The target is a putative restriction endonuclease domain-containing protein from Bacillales.

Target sequence: MKEKKRTEHNIVKETGWTVEDYYQLPEDGNQYEIIHGQLELKPSPSTTHQRLSQRLERRLVDTCENEYIVMYAPVDVILSENETRQPDILMIHRSREHIIEEHAVVGPPDLVIEILSPNSAKRDRTVKRESYAGFGIPEYWIVDPFNLTIEQYVLTAQNHPYELLHIFDAGDTVTSECIPCVSFTVEEVLKI

Starting minibinder sequence: SRLEIVIEALYAANRILFALGDLEKEYEAAGDEEGVRRVEELKDRLMEMFDVLIRMFKEERRRQ

This is the structural model for those sequences.
Amino acid sequence: MKEKKRTEHNIVKETGWTVEDYYQLPEDGNQYEIIHGQLELKPSPSTTHQRLSQRLERRLVDTCENEYIVMYAPVDVILSENETRQPDILMIHRSREHIIEEHAVVGPPDLVIEILSPNSAKRDRTVKRESYAGFGIPEYWIVDPFNLTIEQYVLTAQNHPYELLHIFDAGDTVTSECIPCVSFTVEEVLKI
Amino acid sequence: SRLEIVIEALYAANRILFALGDLEKEYEAAGDEEGVRRVEELKDRLMEMFDVLIRMFKEERRRQ
Repeated sequence: MKEKKRTEHNIVKETGWTVEDYYQLPEDGNQYEIIHGQLELKPSPSTTHQRLSQRLERRLVDTCENEYIVMYAPVDVILSENETRQPDILMIHRSREHIIEEHAVVGPPDLVIEILSPNSAKRDRTVKRESYAGFGIPEYWIVDPFNLTIEQYVLTAQNHPYELLHIFDAGDTVTSECIPCVSFTVEEVLKI
Repeated sequence: SRLEIVIEALYAANRILFALGDLEKEYEAAGDEEGVRRVEELKDRLMEMFDVLIRMFKEERRRQ
């Protein structure tokens, strides 16, 4: 199917952005997210970020592909009418494969992973973290290529904030609280 | 040990972050823009502290 060009319509407003508005954006080569009804530019990733994403995705597929679908950016995740995300990596149990639609993942993944870039740390640790918890995503990771760590956040109950469960560092094997098949060393991913 | 103390500080910092999130929601519901701004300032300072604590965590791990 031929994709309709977005350049025919521009929507300019500070808040109140919807998923419908999102798909009417002009194709300008940029990636965007809608966070609490506000349109946010998602910066182009560095080559380091791309290499880390590829290495991490491969490790997750290696041990989890039989049970989970692993996807990586660019991929739209629609969490509500006013919330869209493009997480760096996500995992969805195959029993929930039906939420993966042609144009987007519609609903909460089982795991979302964000890889920090310059100027993203506050958002990933505050607004996005609060948002992902609010939509019931059971586990959230922040991969910090600067400190060479992986922060693991988990939900202990619906409508509760994430709790920081572990900080994985060099020499550690990363395991998931919610996804038993996850197993890889920090070095396999973060040492480029 | 120092490592255990740094880990405890990281857990405490995380609990403060989620409490600040709840506080911000209260200010937002009340339309209190100054309250929201003050919470955002506190989050900024806490993020700086968290980054320092992560570096201290790594240093203490290396000494083990």

All structures, and all gains, losses and ties described here, come from computation rather than measurement.

## Mutant 1

F18E+R61F makes predicted binding much weaker. In the starting design, binder Phe18 on helix 1 rests against target Pro161, and Arg61 on helix 2 forms a salt bridge with target Asp172. The mutant has no reliable docking position. Putting a charge at a nonpolar contact and removing a charge pair could each be costly, but their effects cannot be separated.

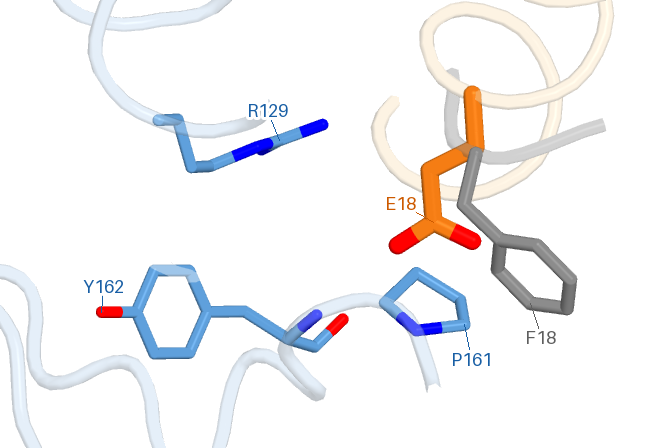
F18E near target Arg129, Pro161 and Tyr162, with the old side chain in gray, the new one in orange and target residues in blue. Throughout, dashed lines are the polar contacts of just the one model drawn; the discussion ignores those that don't recur across predictions.

## Mutant 2

With F57E, the modelled interface deteriorates sharply and the binder's placement becomes uncertain. Binder Phe57 lies against target Ile167 and Asp169. Glutamate probably covers the isoleucine poorly while bringing a negative charge close to the aspartate.

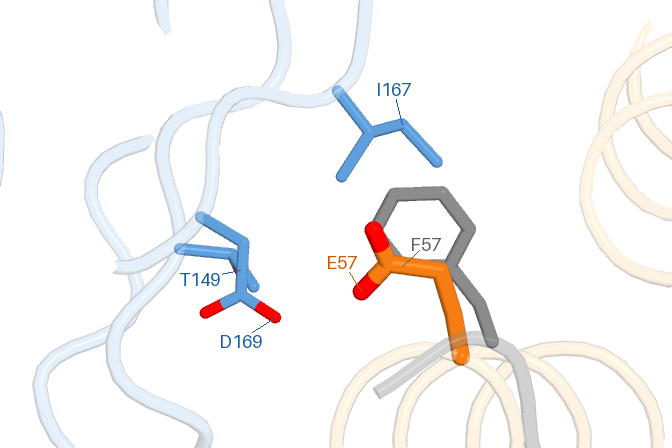
F57E with target Thr149, Ile167 and Asp169.

## Mutant 3

I54S gives much weaker predicted binding, with no dependable model of the complex. Binder Ile54 contacts target Asn147 and Ile167, and a small, polar serine likely supplies too little nonpolar surface to fill that space.

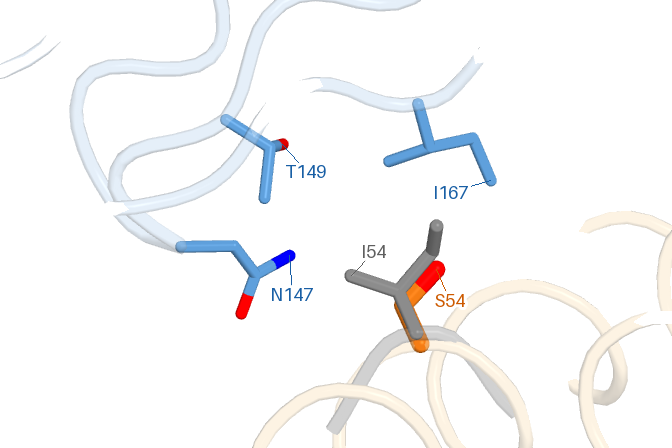
I54S, overlaid on the earlier design's pose, with target Asn147, Thr149 and Ile167.

## Mutant 4

Predicted binding is weaker with F50I, and the binding arrangement is poorly defined. The ring of binder Phe50 sits against target Arg125 and Glu151. Isoleucine is also hydrophobic, so the loss suggests that the reach or flat face of the ring matters. The starting sequence remains the working design.

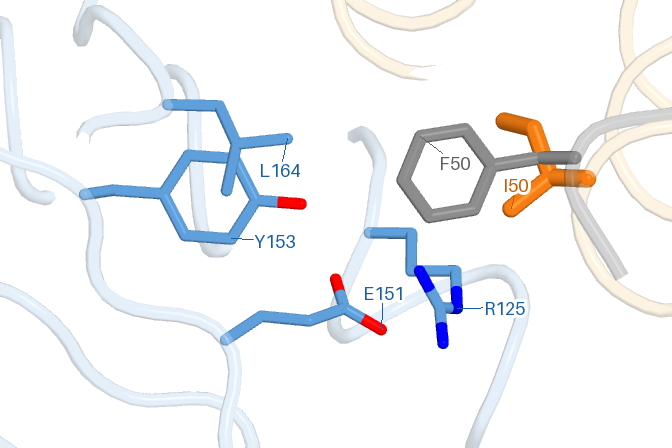
F50I with target Arg125, Glu151, Tyr153 and Leu164.

## Mutant 5

M47L improves the modelled interface greatly. Binder Met47 touches Lys122 and Arg125 on a target helix, and leucine keeps both contacts while adding target Thr126. Its compact, less flexible side chain may fit better against the nonpolar stems of these residues. This mutant becomes the working design.

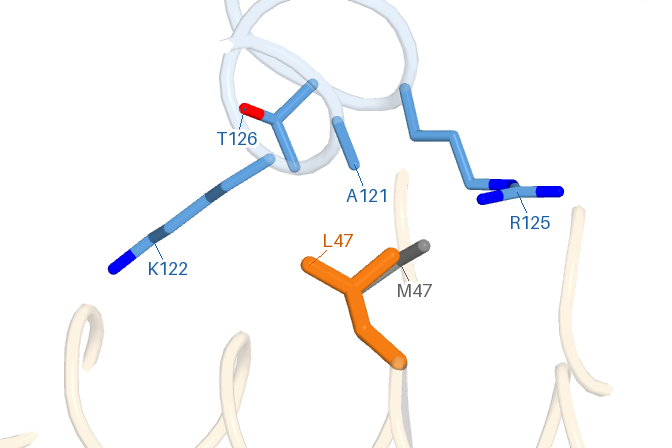
M47L with target Ala121, Lys122, Arg125 and Thr126.

## Mutant 6

D44P+F50H leaves predicted binding far weaker, and no convincing pose emerges. The mutations remove binder Asp44, which forms a salt bridge with target Lys122, and the phenyl ring against target Arg125 and Glu151. Proline may distort helix 2, and histidine is smaller and more polar than phenylalanine, so either could be responsible.

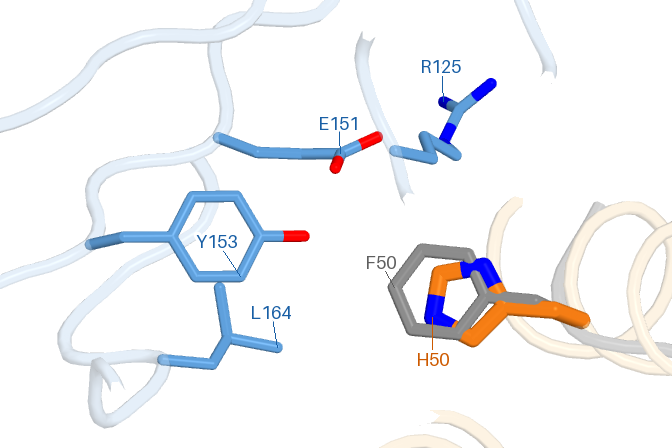
F50H, overlaid on the earlier design's pose, with target Arg125, Glu151, Tyr153 and Leu164.

## Mutant 7

The modelled interface deteriorates severely with L47H. The binder docks differently: where Leu47 meets target Lys122, Arg125 and Thr126, His47 instead contacts target Phe146 and hydrogen bonds to target Asn147. The shift suggests that a polar ring fits the original site poorly.

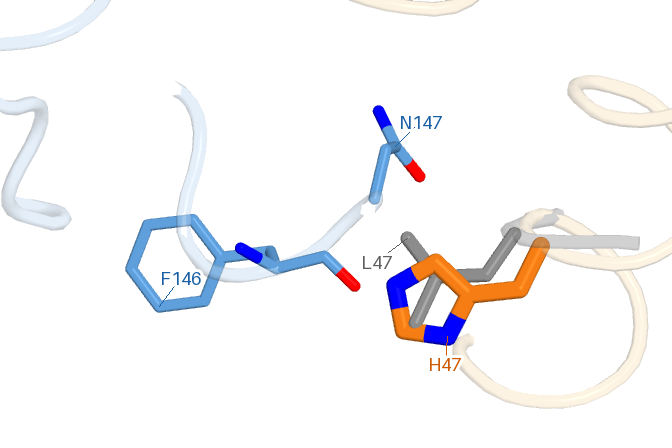
L47H with target Phe146 and Asn147, the old binder overlaid on the new pose.

## Mutant 8

For N14K+F57E, predicted binding is much weaker and the docking is unreliable. Binder Asn14 hydrogen bonds to target Arg129 and the backbone of target Tyr162, while Phe57 covers target Ile167. Lysine might be repelled by the arginine, but F57E is already very damaging alone, so the cost of N14K is unknown.

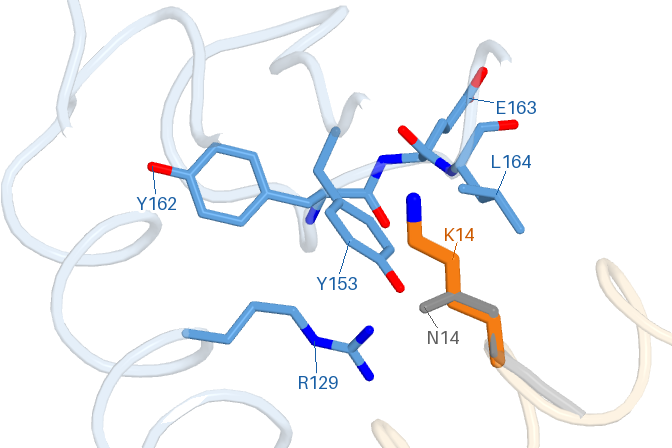
N14K, overlaid on the earlier design's pose, with target Arg129, Tyr153, Tyr162 and Leu164.

## Mutant 9

F18T+K25R makes predicted binding stronger. In the working design, binder Phe18 contacts target Arg129, Glu130, Pro161 and Tyr162. The smaller threonine retains Pro161 and hydrogen bonds to Arg129. Farther along helix 1, Arg25 forms a salt bridge with target Glu130, whereas Lys25 has no lasting partner.

These polar pairings plausibly outweigh the lost ring contacts, although neither mutation is tested alone. Binder Leu47 also loses its contact with target Thr126. Both mutations enter the working design.

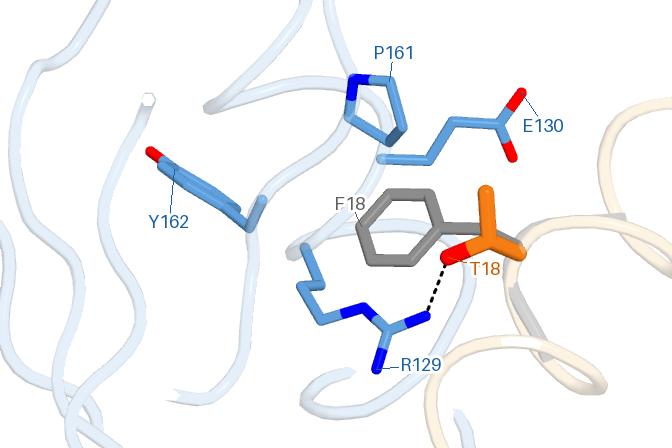
F18T with target Arg129, Glu130, Pro161 and Tyr162.

## Mutant 10

The modelled interface improves with L3A+I7F. Binder position 3 has no persistent target contact before or after. Ile7 has none either, but the larger Phe7 reaches Leu164, His166 and Ile167 on a target strand. Nearby, binder Tyr11 trades a hydrogen bond to the backbone of target Leu165 for one to target Glu163, and Asn14 gains one to target Tyr153.

The new ring contacts are the likeliest explanation, though a contribution from L3A cannot be excluded. Both mutations are carried forward.

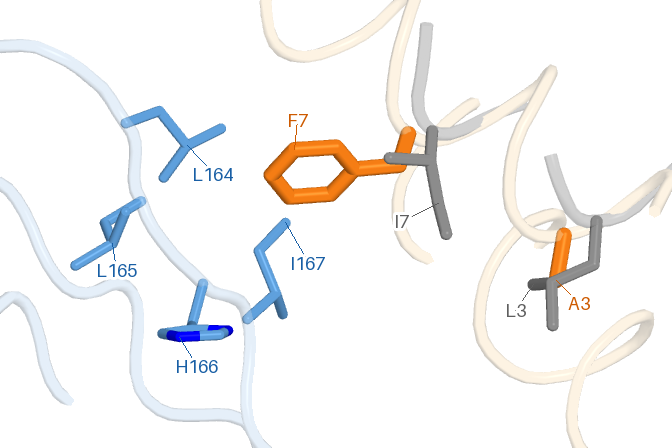
I7F and L3A, with target Leu164, Leu165, His166 and Ile167.

## Mutant 11

L47S+R61M gives far weaker predicted binding. Binder Ser47 keeps leucine's contact with target Lys122 but loses target Arg125. Met61 only grazes target Asp169, whereas Arg61 forms salt bridges with both Asp169 and Asp172. Lost packing and lost charge pairing may both contribute.

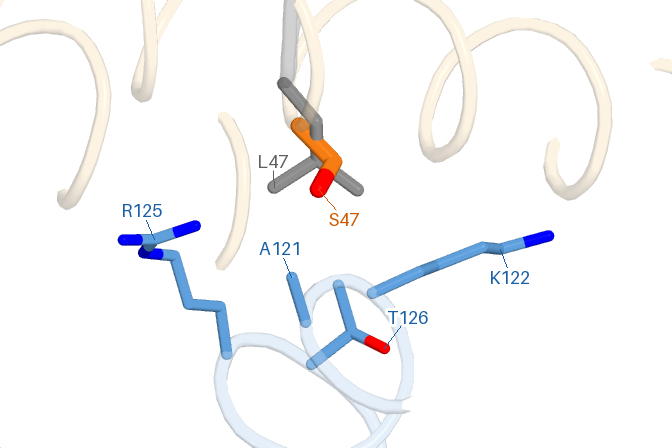
L47S with target Ala121, Lys122, Arg125 and Thr126.

## Mutant 12

Predicted binding is essentially unchanged by V52E. Neither valine nor glutamate at this helix 2 position makes steady contact with the target, which probably explains why the added charge is tolerated. The mutation is not retained.

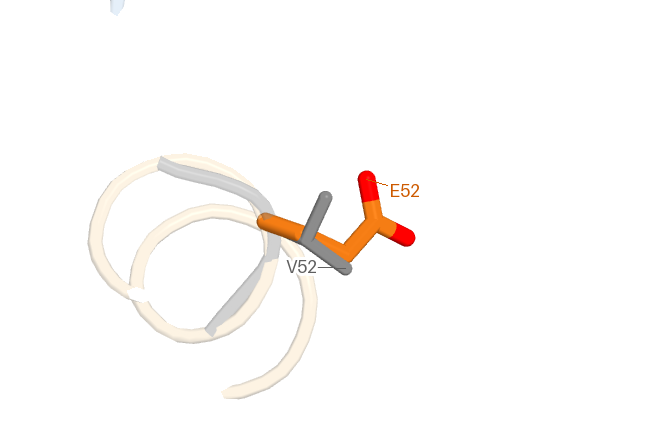
V52E, with no target residue close enough to be drawn.

## Mutant 13

R55Q leaves the modelled interface about as good as before. Binder Arg55 only brushes target Asn147, while glutamine hydrogen bonds to it. A bond at the edge of the interface may offer little over bonding to water. The working design keeps Arg55.

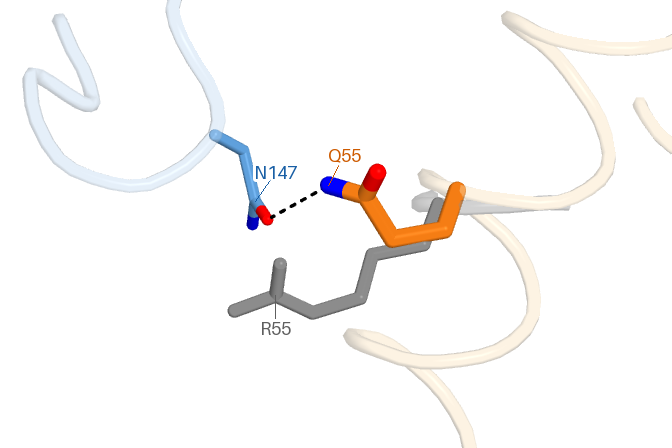
R55Q with target Asn147.

## Mutant 14

With F50Y+I54M, predicted binding stays about the same. Binder Tyr50 preserves the ring contacts with target Arg125 and Glu151, and hydrogen bonds to both and to target Tyr153. Met54 extends beyond target Asn147, isoleucine's only partner in the working design, to Glu151 and Ile167. However, binder Asp51 loses its hydrogen bond to Asn147, and Asn14 loses contact with target Leu164. Gains and losses may cancel, and neither mutation is kept.

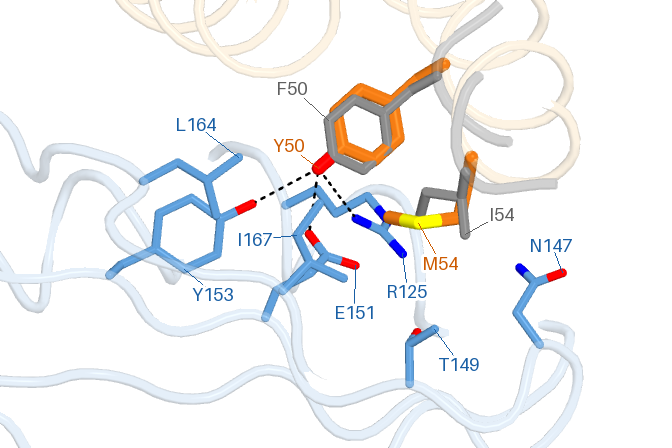
F50Y and I54M with target Arg125, Asn147, Glu151, Tyr153 and Ile167.

## Mutant 15

F7I+T18A makes predicted binding weaker. Binder Ile7 touches only target Ile167, giving up phenylalanine's contacts with Leu164 and His166. Ala18 still meets target Pro161 but lacks the hydroxyl that bonds to target Arg129. The result is consistent with a role for the ring, the hydroxyl or both.

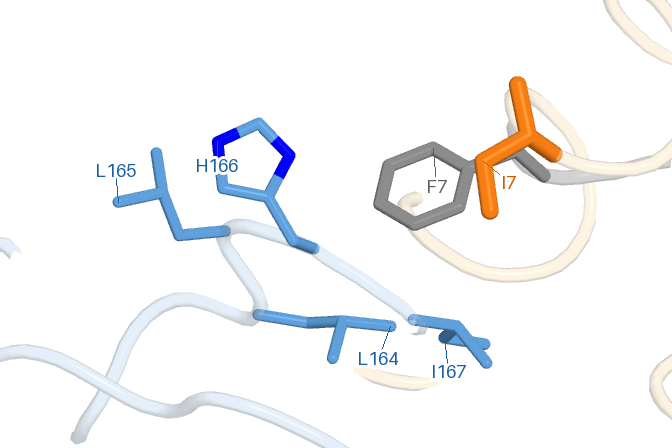
F7I with target Leu164, Leu165, His166 and Ile167.

## Mutant 16

The modelled interface deteriorates markedly with F7M+L10F. Binder Met7 retains only target Ile167 among the ring's former partners. Phe10 adds target Glu151 and Leu164 to leucine's contact with Ile167, but binder Tyr11 loses its hydrogen bond to target Glu163, and the Asn14 backbone loses one to target Arg129. Moving the bulk one turn along helix 1 may disturb how that helix sits.

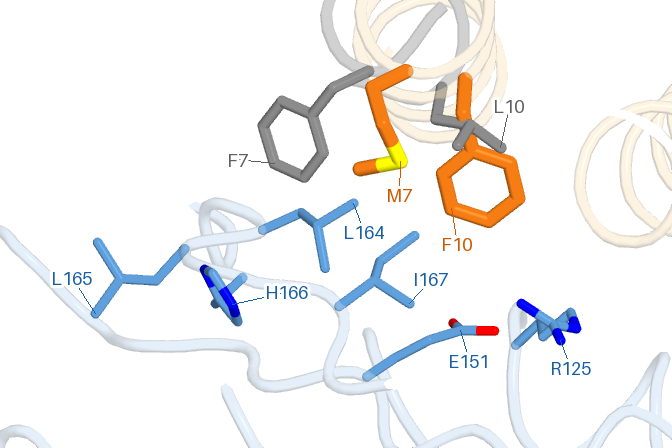
F7M and L10F with target Glu151, Leu164, His166 and Ile167.

## Mutant 17

I54V+K58R has little effect on predicted binding. Binder Val54 contacts target Asn147 just as isoleucine does. Arg58 keeps lysine's hydrogen bond to the Asn147 backbone and its packing against Asn147 and target Thr149, but no longer touches target Asp169. These conservative mutations appear to preserve the main interactions, and the working design is unchanged.

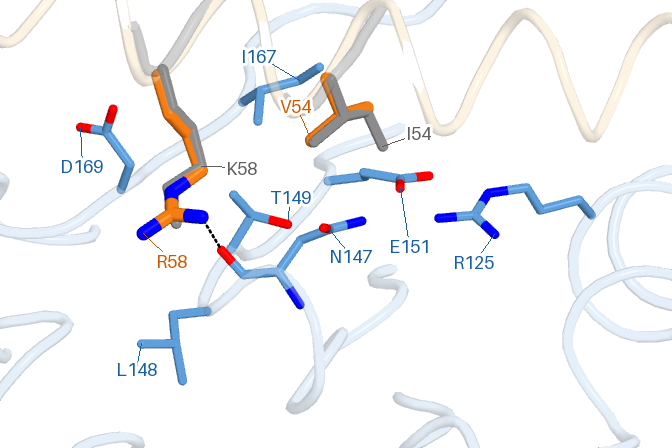
K58R and I54V with target Asn147, Thr149, Ile167 and Asp169.

## Final design

The best design is mutant 10, which carries L3A+I7F+F18T+K25R+M47L. Its predicted binding is much stronger than that of the starting sequence, and its interface is modelled with confidence.

Final sequence: SRAEIVFEALYAANRILTALGDLEREYEAAGDEEGVRRVEELKDRLLEMFDVLIRMFKEERRRQ

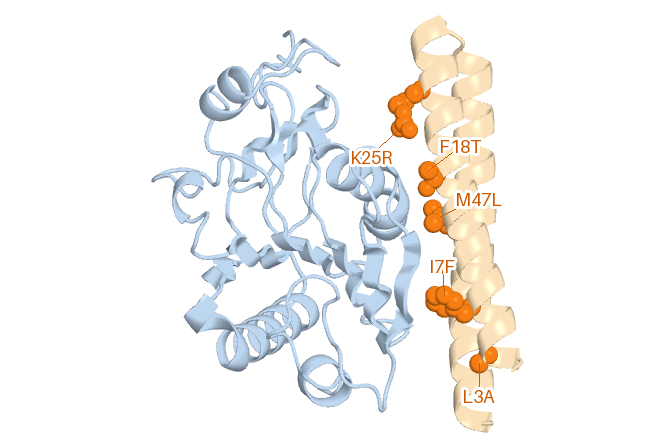
The final complex, with the target in pale blue, the binder in pale orange and side chains that differ from the start as orange spheres.

## What the predictions favor

On binder helix 1, the predictions favor an aromatic ring at position 7 over target Leu164, His166 and Ile167, with Leu10 beside it. A polar stretch follows: Tyr11 bonds to target Glu163, Asn14 and Thr18 to target Arg129, and Arg25 pairs with target Glu130. Support for these choices comes from combined mutations or modelled contacts alone.

On helix 2, single mutations give firmer evidence. Position 47 favors leucine against target Lys122 and Arg125, and position 50 an aromatic ring against target Arg125 and Glu151, either phenylalanine or, alongside I54M, tyrosine. Position 54 favors a nonpolar side chain next to target Asn147, and position 57 favors phenylalanine over target Ile167. Complementary charges flank this core in the model, with binder Glu40 and Asp44 at target Lys122, and binder Arg61 at target Asp169 and Asp172.

The predictions argue against histidine at binder position 47, isoleucine at 50, serine at 54 and glutamate at 57. They also disfavor, though only in paired mutations, proline within helix 2, removal of Arg61 and replacement of Phe7. Extra hydrogen bonds do not by themselves ensure stronger predicted binding.